# Side-chain edits at the interface of a minibinder and a Ralstonia DUF4258 protein

The target is a DUF4258 domain-containing protein from Ralstonia, or possibly one domain of it: MNKLITTIIFALLFIPQRHTMAAGKLVNEISATKKPERFKPNRVDNIVKKYITEGISKSTAKEILASEGFKVTEEETRQPIPDCPDCESSVVVGRYDHKPILSLVYDYGIAIEIGFRNGNVAVVRGWYVKNTY

The starting design is a 64-residue minibinder with three helices: MSDEEMIRLVKEVKRLLRIYERIRKTASGETAKTIDIIIDILYSILYILFRNTPDRLMRYILEE

A model of the two together, with the target as the first chain:
């Protein structure tokens, strides 16, 4: 019993990153900026654009986000895409959420929205968010 | 709930937040405490919406 409990505790101490995607350069660069206040996101479009360049293909943009550790979704929207009246109705969203070790809640997150024109990145929006509660 | 209804709900919660945050600036005593509770409830609602809203609607929660 004591040996099993000790082994479990020790293993948990040495595999903290198995449960999360490794953070890439994009996540690390955003995370180094000023921490946002509760539900007052900081815009990080300028940082995201360094990695998701206007004009690259949708598939490339999705691959970059996935390789940077984001959970990537693609959806059709009926809503206008801001600053892109001629964008396609398809949006790509990347979400990255950090959960401190032994916490049941996320402390910070990053959300990225990408709009497309003719299958290529046209607009990029990024938010650095304090996840509270 | 439709996308349009969800957007309307998010916008209404944010509208109420702006109102109560403005009022809070001049409130004191027990009134300030009550307003703080209302603001906390409204932020809790936004957090729940952020966790449960489809990704295509996420920007409506995150934009000011």
């Amino acid at each position: 019993m004591n040996k099993l409990i000790t082994t479990i505790i020790f293993a948990l101490l040495f595999i903290p990153q198995r449960h999360t995607m490794a953070a890439g350069k994009l996540v690390n660069e955003i995370s180094a900026t000023k921490k946002p206040e509760r539900f007052k996101p900081n815009r990080v479009d300028n940082i995201v654009k360094k990695y998701i360049t206007e004009g690259i293909s949708k598939s490339t943009a999705k691959e970059i986000l996935a390789s940077e550790g984001f959970k990537v979704t693609e959806e059709e929207t009926r809503q206008p895409i801001p600053d892109c009246p001629d964008c396609e109705s398809s949006v790509v969203v990347g979400r990255y959420d950090h959960k401190p070790i032994l916490s049941l809640v996320y402390d910070y997150g990053i959300a990225i929205e990408i709009g497309f024109r003719n299958g290529n990145v046209a607009v990029v929006r990024g938010w650095y968010v304090k996840n509270t509660y | 709930m439709s996308d349009e209804e969800m957007i309307r709900l998010v916008k209404e919660v944010k509208r109420l937040l702006r109102i109560y945050e403005r009022i809070r600036k001049t409130a004191s005593g027990e009134t300030a405490k009550t307003i703080d509770i209302i603001i906390d409830i409204l932020y809790s609602i936004l957090y729940i919406l952020f966790r449960n809203t489809p990704d295509r609607l996420m920007r409506y929660i995150l934009e000011e």

The site combines a strand face, bearing target Val93, Arg95, Glu113 and Trp127, with neighbouring loops that include Arg38 to Pro41 and Glu76 to Pro82. All structures and binding effects described here come from computation rather than experiment. Each variant is made from, and compared with, the working design, meaning the best one so far.

## The aromatic residues of helices 2 and 3

The first variant combines p.Phe50Trp with p.Tyr60Asp, and the predicted effect is strongly negative. In the starting design, binder Phe50 in helix 2 rests against target Arg95, and binder Tyr60 in helix 3 against target Gln79. The variant cannot be placed on the target with confidence, so its contacts offer no explanation and neither edit can be singled out. The starting design is retained.

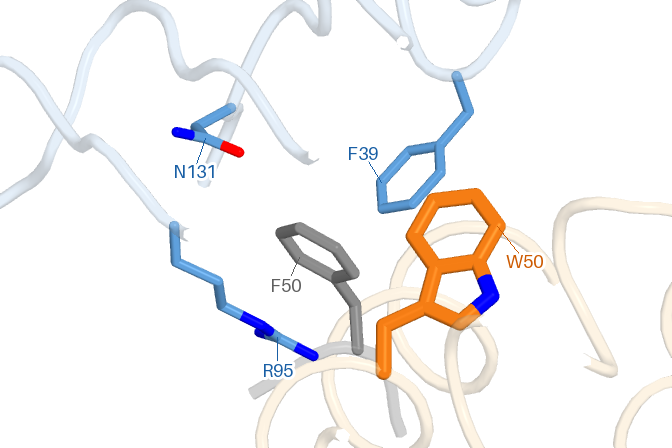
The p.Phe50Trp edit near target Phe39, Arg95 and Asn131, with the variant laid onto the earlier pose, the old side chain gray, the new one orange and target residues blue. The close-ups each come from a single predicted structure, whose polar contacts are dashed; a bond that most other predictions lack is treated as absent in the text.

Pairing p.Phe50Trp with p.Ile61Phe has a positive predicted effect. Binder Trp50 keeps the contact with target Arg95, reaches Phe39 and forms a hydrogen bond to Asn131, something a phenylalanine side chain cannot do. In helix 3, binder Ile61 only grazes target Phe39, whereas Phe61 packs against it. The larger rings plausibly enclose this hydrophobic residue more fully, although their separate shares are unknown. Both edits enter the working design.

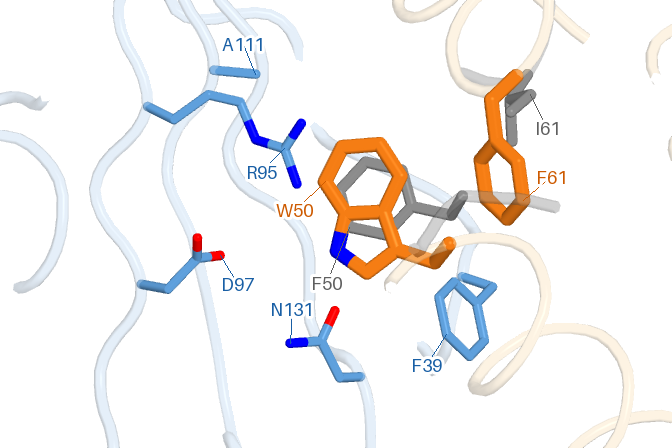
The p.Phe50Trp and p.Ile61Phe edits with target Phe39, Arg95, Asp97, Ala111 and Asn131.

For p.Tyr47Leu with p.Leu62Ile, the predicted effect is large and negative. Binder Tyr47, in helix 2, lies against target Phe39, Val105 and Asn131 and hydrogen-bonds to the backbone of Tyr106. Leu47, lacking the hydroxyl, loses that bond and touches target Phe39 and Tyr133. In helix 3, binder Ile62 keeps target Trp127 but exchanges Val129 for Pro41, while binder Trp50 parts from target Phe39. Either edit could be responsible, and neither is kept.

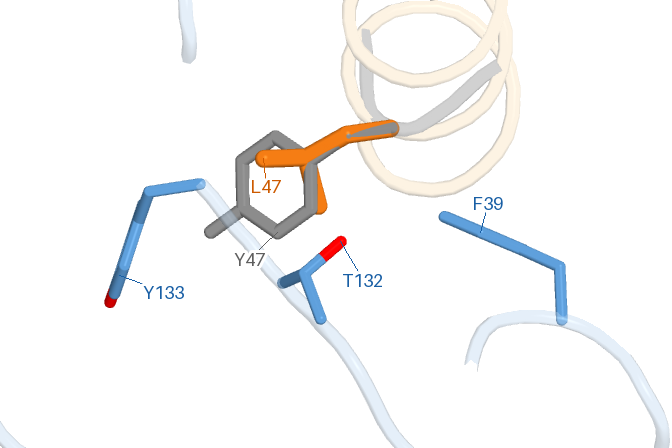
The p.Tyr47Leu edit with target Phe39, Thr132 and Tyr133, the old binder laid onto the new pose.

## Helix 3 between target Arg78 and Glu113

Introduced alone, p.Tyr60Asp gives a positive predicted effect. Binder Tyr60 now makes only glancing contact with target Arg78 and Gln79, and the aspartate replaces this with a salt bridge to Arg78, a natural partner for a carboxylate. Binder Ile7 and Leu57 also settle against that arginine. The edit joins the working design, which now differs from the first variant only by having Phe61. The value of Trp50 and Asp60 together therefore seems to depend on that residue.

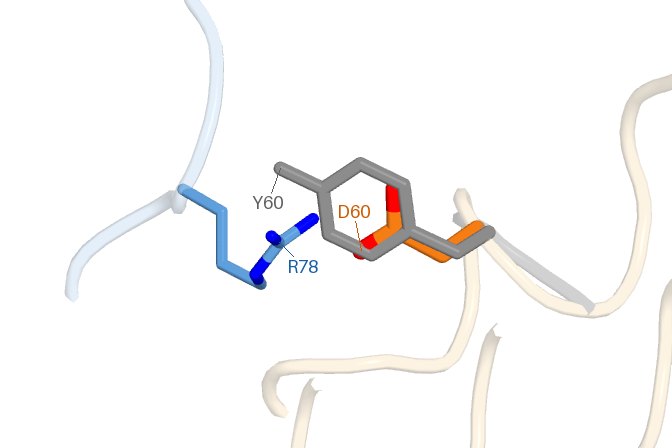
The p.Tyr60Asp edit with target Arg78, the old binder laid onto the new pose.

A strongly negative effect is predicted for p.Glu21Lys with p.Arg59Trp. Binder Glu21, in helix 1, forms a salt bridge with target Lys40. Binder Arg59, in helix 3, forms one with target Glu113 and hydrogen-bonds to the backbone of Gln79 and Pro80. No reliable pose emerges for the variant. A lysine facing a lysine and a bulky neutral ring replacing an arginine are both plausible causes, and both edits are dropped.

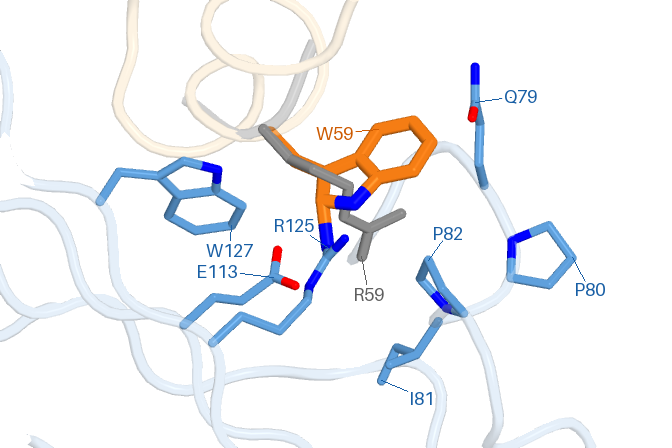
The p.Arg59Trp edit with target Gln79, Pro80, Ile81, Pro82, Glu113, Arg125 and Trp127.

The single edit p.Arg59Lys also has a large negative predicted effect. Binder Lys59 preserves the salt bridge to target Glu113 and the packing against Trp127. However, it loses the backbone hydrogen bonds to target Gln79 and Pro80, along with contact to Ile81 and Pro82. Charge alone appears insufficient: arginine's branched guanidinium group can serve the strand and the loop at once, while lysine's single amine apparently cannot. Arg59 stays.

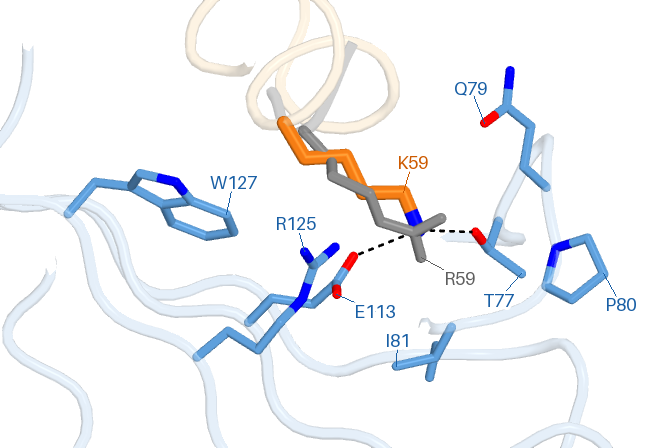
The p.Arg59Lys edit with target Thr77, Gln79, Pro80, Ile81, Glu113, Arg125 and Trp127.

## The target's Phe39 loop and the strand face

With p.Tyr43Met, in helix 2, the predicted effect is strongly negative. The methionine touches target Arg38 and Phe39 just as the tyrosine does, so the local contacts explain little. Elsewhere, the salt bridges from binder Glu21 to target Lys40 and from binder Asp40 to target Arg38 disappear, and binder Tyr47 leaves target Phe39. The rigid ring may hold this loop in register better than a flexible chain can. The tyrosine is retained.

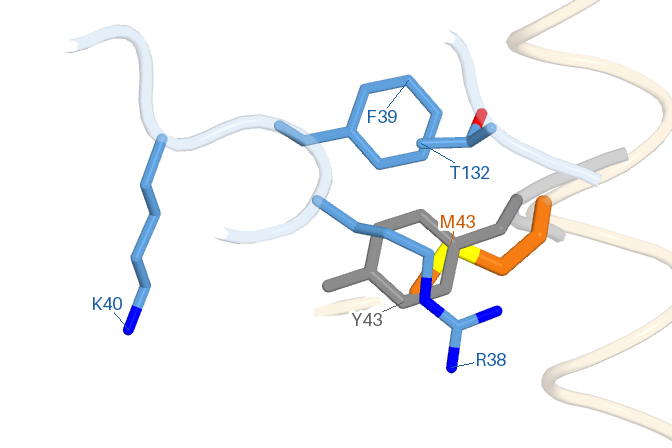
The p.Tyr43Met edit with target Arg38, Phe39, Lys40 and Thr132.

The next variant carries p.Met58Asp and p.Arg59Val, for a predicted effect that is negative by a wide margin. Binder Met58, in helix 3, lies on target Val93, Ala111, Glu113 and Trp127, and the variant has no dependable pose. An aspartate would bring charge onto a largely nonpolar patch beside a glutamate, while valine can make none of the side-chain polar bonds of binder Arg59. The causes cannot be separated, and the working design is unchanged.

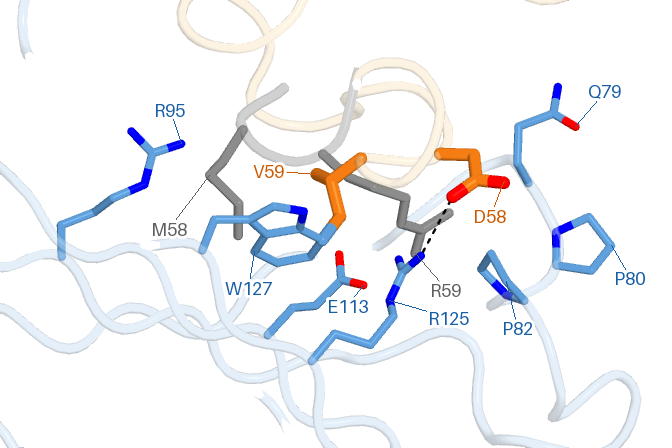
The p.Arg59Val and p.Met58Asp edits with target Gln79, Pro80, Pro82, Arg95, Glu113, Arg125 and Trp127.

For p.Ile45Glu, the predicted effect is essentially neutral. Neither side chain at this helix 2 position makes lasting contact with the target, which probably explains why so large a chemical change is tolerated. Binder Arg59 gains a hydrogen bond to target Thr77 without evident benefit, and the edit is not carried forward.

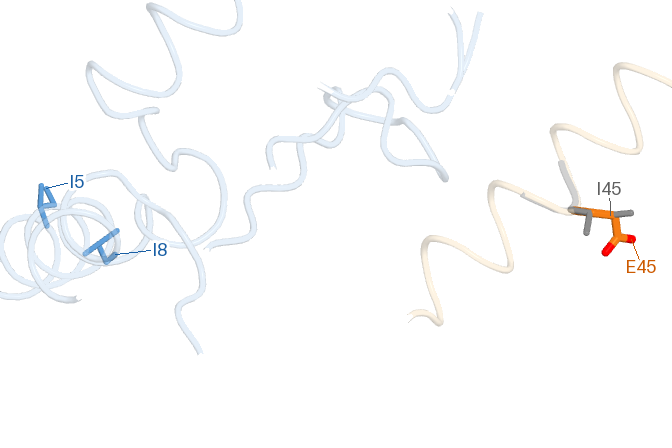
The p.Ile45Glu edit, drawn with target Ile5 and Ile8.

Together, p.Ile7Val and p.Asp55Trp produce a large negative predicted effect. In helix 1, the shorter binder Val7 no longer reaches target Arg78. Binder Asp55, in the loop before helix 3, hydrogen-bonds to target Thr73 and forms a salt bridge with Arg95, despite the nearby like charge of Glu75. Trp55 gives up both bonds, spreads over target Ala111 and Trp127, and hydrogen-bonds to Glu113. Salt bridges from binder Glu4 and Glu21 are lost too. The broader packing does not appear to repay these combined losses, and both edits are discarded.

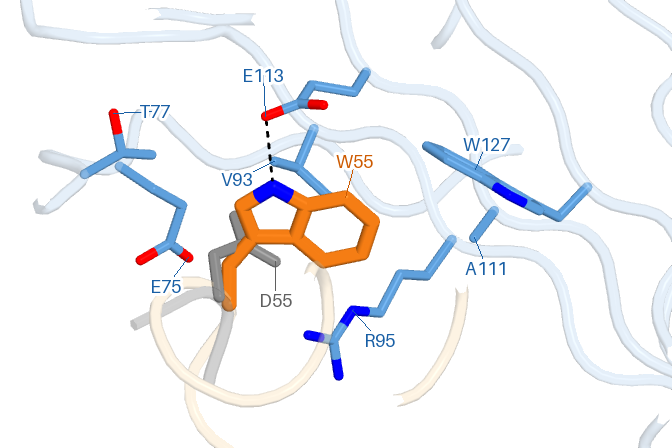
The p.Asp55Trp edit with target Glu75, Thr77, Val93, Arg95, Ala111, Glu113 and Trp127, the old binder laid onto the new pose.

The predicted effect of p.Phe61Leu is strongly negative. Binder Phe61 packs against target Phe39, whereas leucine makes no sustained contact with the target, and binder Trp50 loses its hydrogen bond to target Asn131. Isoleucine also falls short at this position, which suggests that the reach and flat face of a ring matter beyond hydrophobicity alone. Phe61 remains.

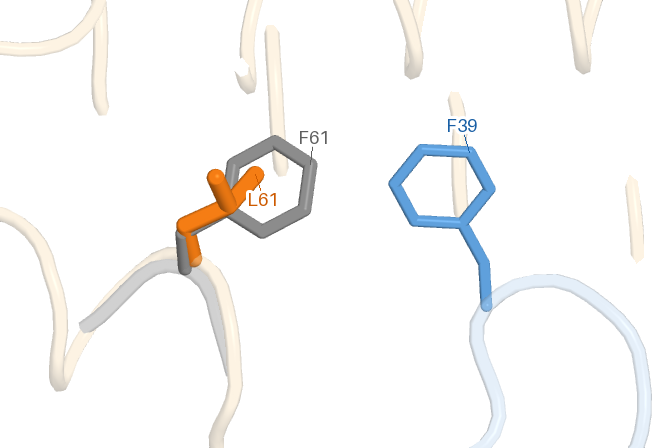
The p.Phe61Leu edit with target Phe39.

Combining p.Asp40Glu and p.Met58Val yields a positive predicted effect. In helix 2, binder Glu40 keeps the salt bridge to target Arg38 but gives up the aspartate's contacts with Tyr133. Binder Val58 covers less of the strand face than methionine, resting on target Arg95 and Trp127. Meanwhile, the backbone at binder Trp50 and Thr53 gains hydrogen bonds to target Arg95, and binder Arg59 gains one to Thr77. The smaller side chain may let the binder seat more closely, but neither edit is tested alone. Both pass into the working design.

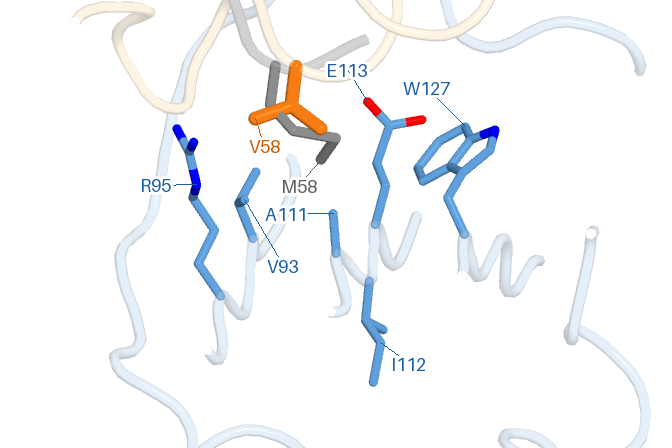
The p.Met58Val edit with target Val93, Arg95, Ala111, Ile112, Glu113 and Trp127.

## Contacts around target Tyr106, Arg78 and Trp127

A negative effect is predicted for p.Tyr47Val. Binder Val47 still touches target Phe39, but exchanges Val105, Asn131 and the Tyr106 backbone hydrogen bond for Thr132 and Tyr133. Binder Trp50 also loses its hydrogen bond to target Asn131. The resemblance to the Leu47 variant suggests that this position needs both the length and the hydroxyl of tyrosine, which is retained.

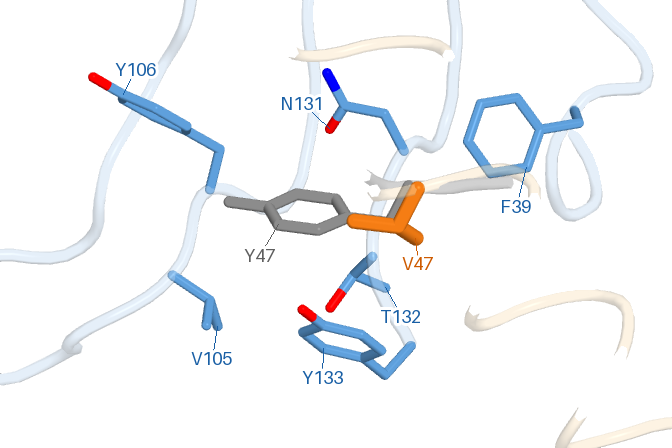
The p.Tyr47Val edit with target Phe39, Val105, Tyr106, Asn131, Thr132 and Tyr133.

When p.Leu9Ile accompanies p.Leu57Met, the predicted effect is markedly negative. Binder position 9, in helix 1, has no persistent target contact with either residue. In the loop before helix 3, binder Leu57 lies against target Arg78, whereas Met57 lies against Gln79. Binder Asp60 stops packing on target Arg78, and binder Arg59 loses its bond to Thr77, although binder Asp3 gains a salt bridge to Arg78. A poorer fit to this target loop is plausible, but so is a disturbance of helix 1 by the β-branched isoleucine. Neither edit is adopted.

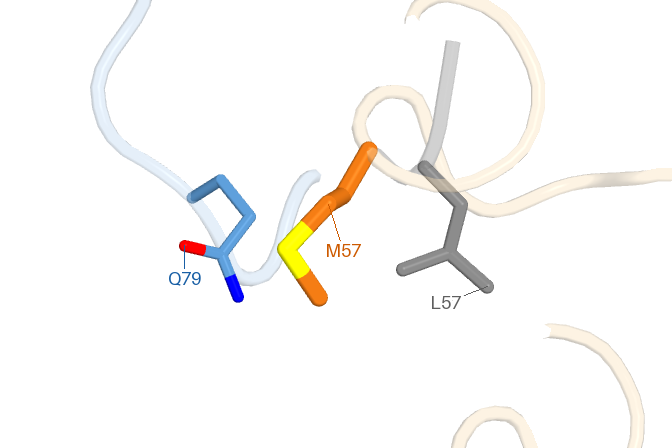
The p.Leu57Met edit with target Gln79, the old binder laid onto the new pose.

Replacing the helix 3 arginine through p.Arg59His has a negative predicted effect. Binder His59 touches target Pro82 and hydrogen-bonds to Glu113, but loses the salt bridge, the Trp127 contact and the bonds to Thr77, Gln79 and Pro80. Like lysine, this shorter and usually neutral side chain seems unable to link strand and loop through hydrogen bonds. The contacts do not explain why its predicted penalty is milder than lysine's. The working design keeps Arg59.

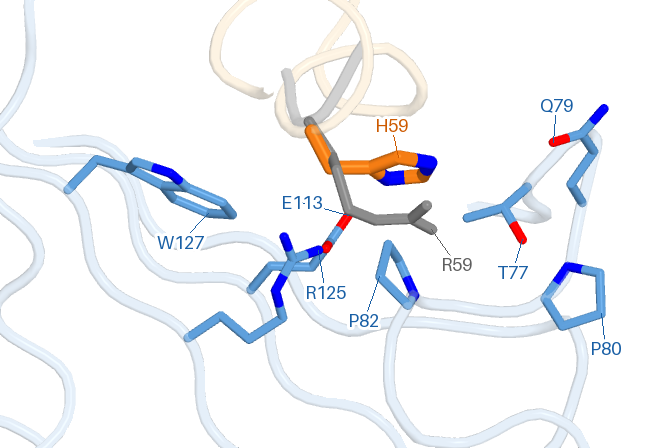
The p.Arg59His edit with target Thr77, Gln79, Pro80, Pro82, Glu113, Arg125 and Trp127.

The edit p.Leu62Met is about neutral in its predicted effect. Both binder side chains lie on target Pro41, Trp127 and Val129, so this nonpolar patch appears to accept either. Hydrogen bonds from binder Trp50 to target Asn131 and from binder Glu63 to target Trp127 are lost at little apparent net cost. Leu62 is kept.

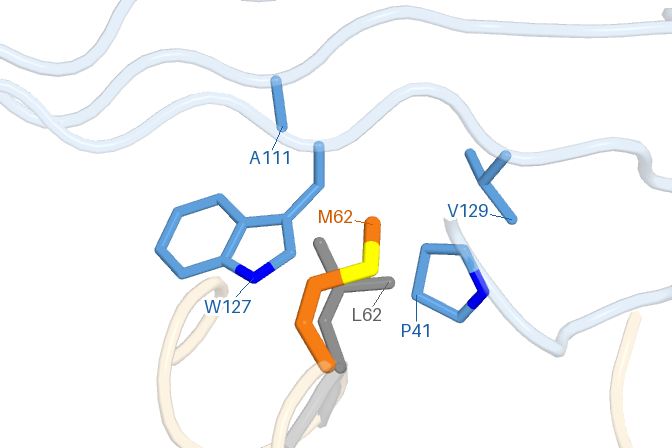
The p.Leu62Met edit with target Pro41, Ala111, Trp127 and Val129.

## The interface as a whole

The best design carries p.Asp40Glu, p.Phe50Trp, p.Met58Val, p.Tyr60Asp and p.Ile61Phe. Relative to the starting design, their combined predicted effect is large and positive, and the interface is modelled with confidence.

Its sequence is: MSDEEMIRLVKEVKRLLRIYERIRKTASGETAKTIDIIIEILYSILYILWRNTPDRLVRDFLEE

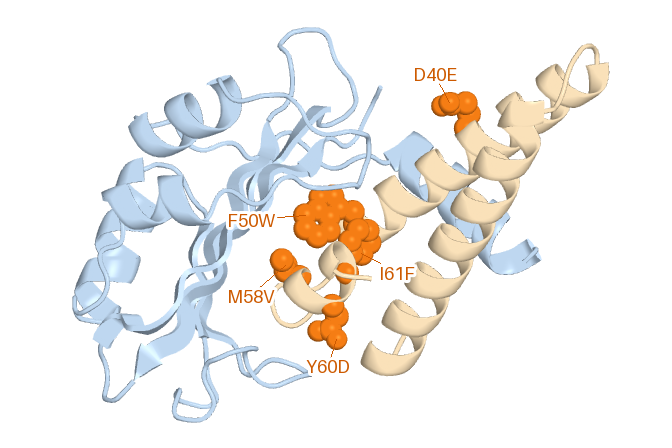
The whole final complex, with the target pale blue, the binder pale orange and the side chains that differ from the start shown as orange spheres.

The predictions favor aromatic side chains on and around the target's Phe39 loop: tyrosine at binder positions 43 and 47, phenylalanine at 61 and, alongside it, tryptophan at 50. Tyr47 and Trp50 also supply hydrogen bonds to the target's Tyr106 backbone and Asn131. At binder position 59 they favor arginine, which links target Glu113 to the loop from Thr77 to Pro80. Over target Trp127, the preferred design uses nonpolar residues, with valine at 58 (tested only together with Glu40) and leucine at 62, where methionine does about as well.

Around this core, acidic binder residues meet the target's basic ones. Asp60 with Arg78 has direct support from a single edit, while Glu21 with Lys40, Glu40 with Arg38 and Asp55 with Arg95 are features of the best model whose separate worth is untested. The predictions argue against aliphatic replacements at binder positions 43, 47 and 61 and against every tested substitute for Arg59, even one that keeps its charge. Charge at 58, bulk at 55 and methionine at 57 also warrant caution, although each appears only in combination with another edit.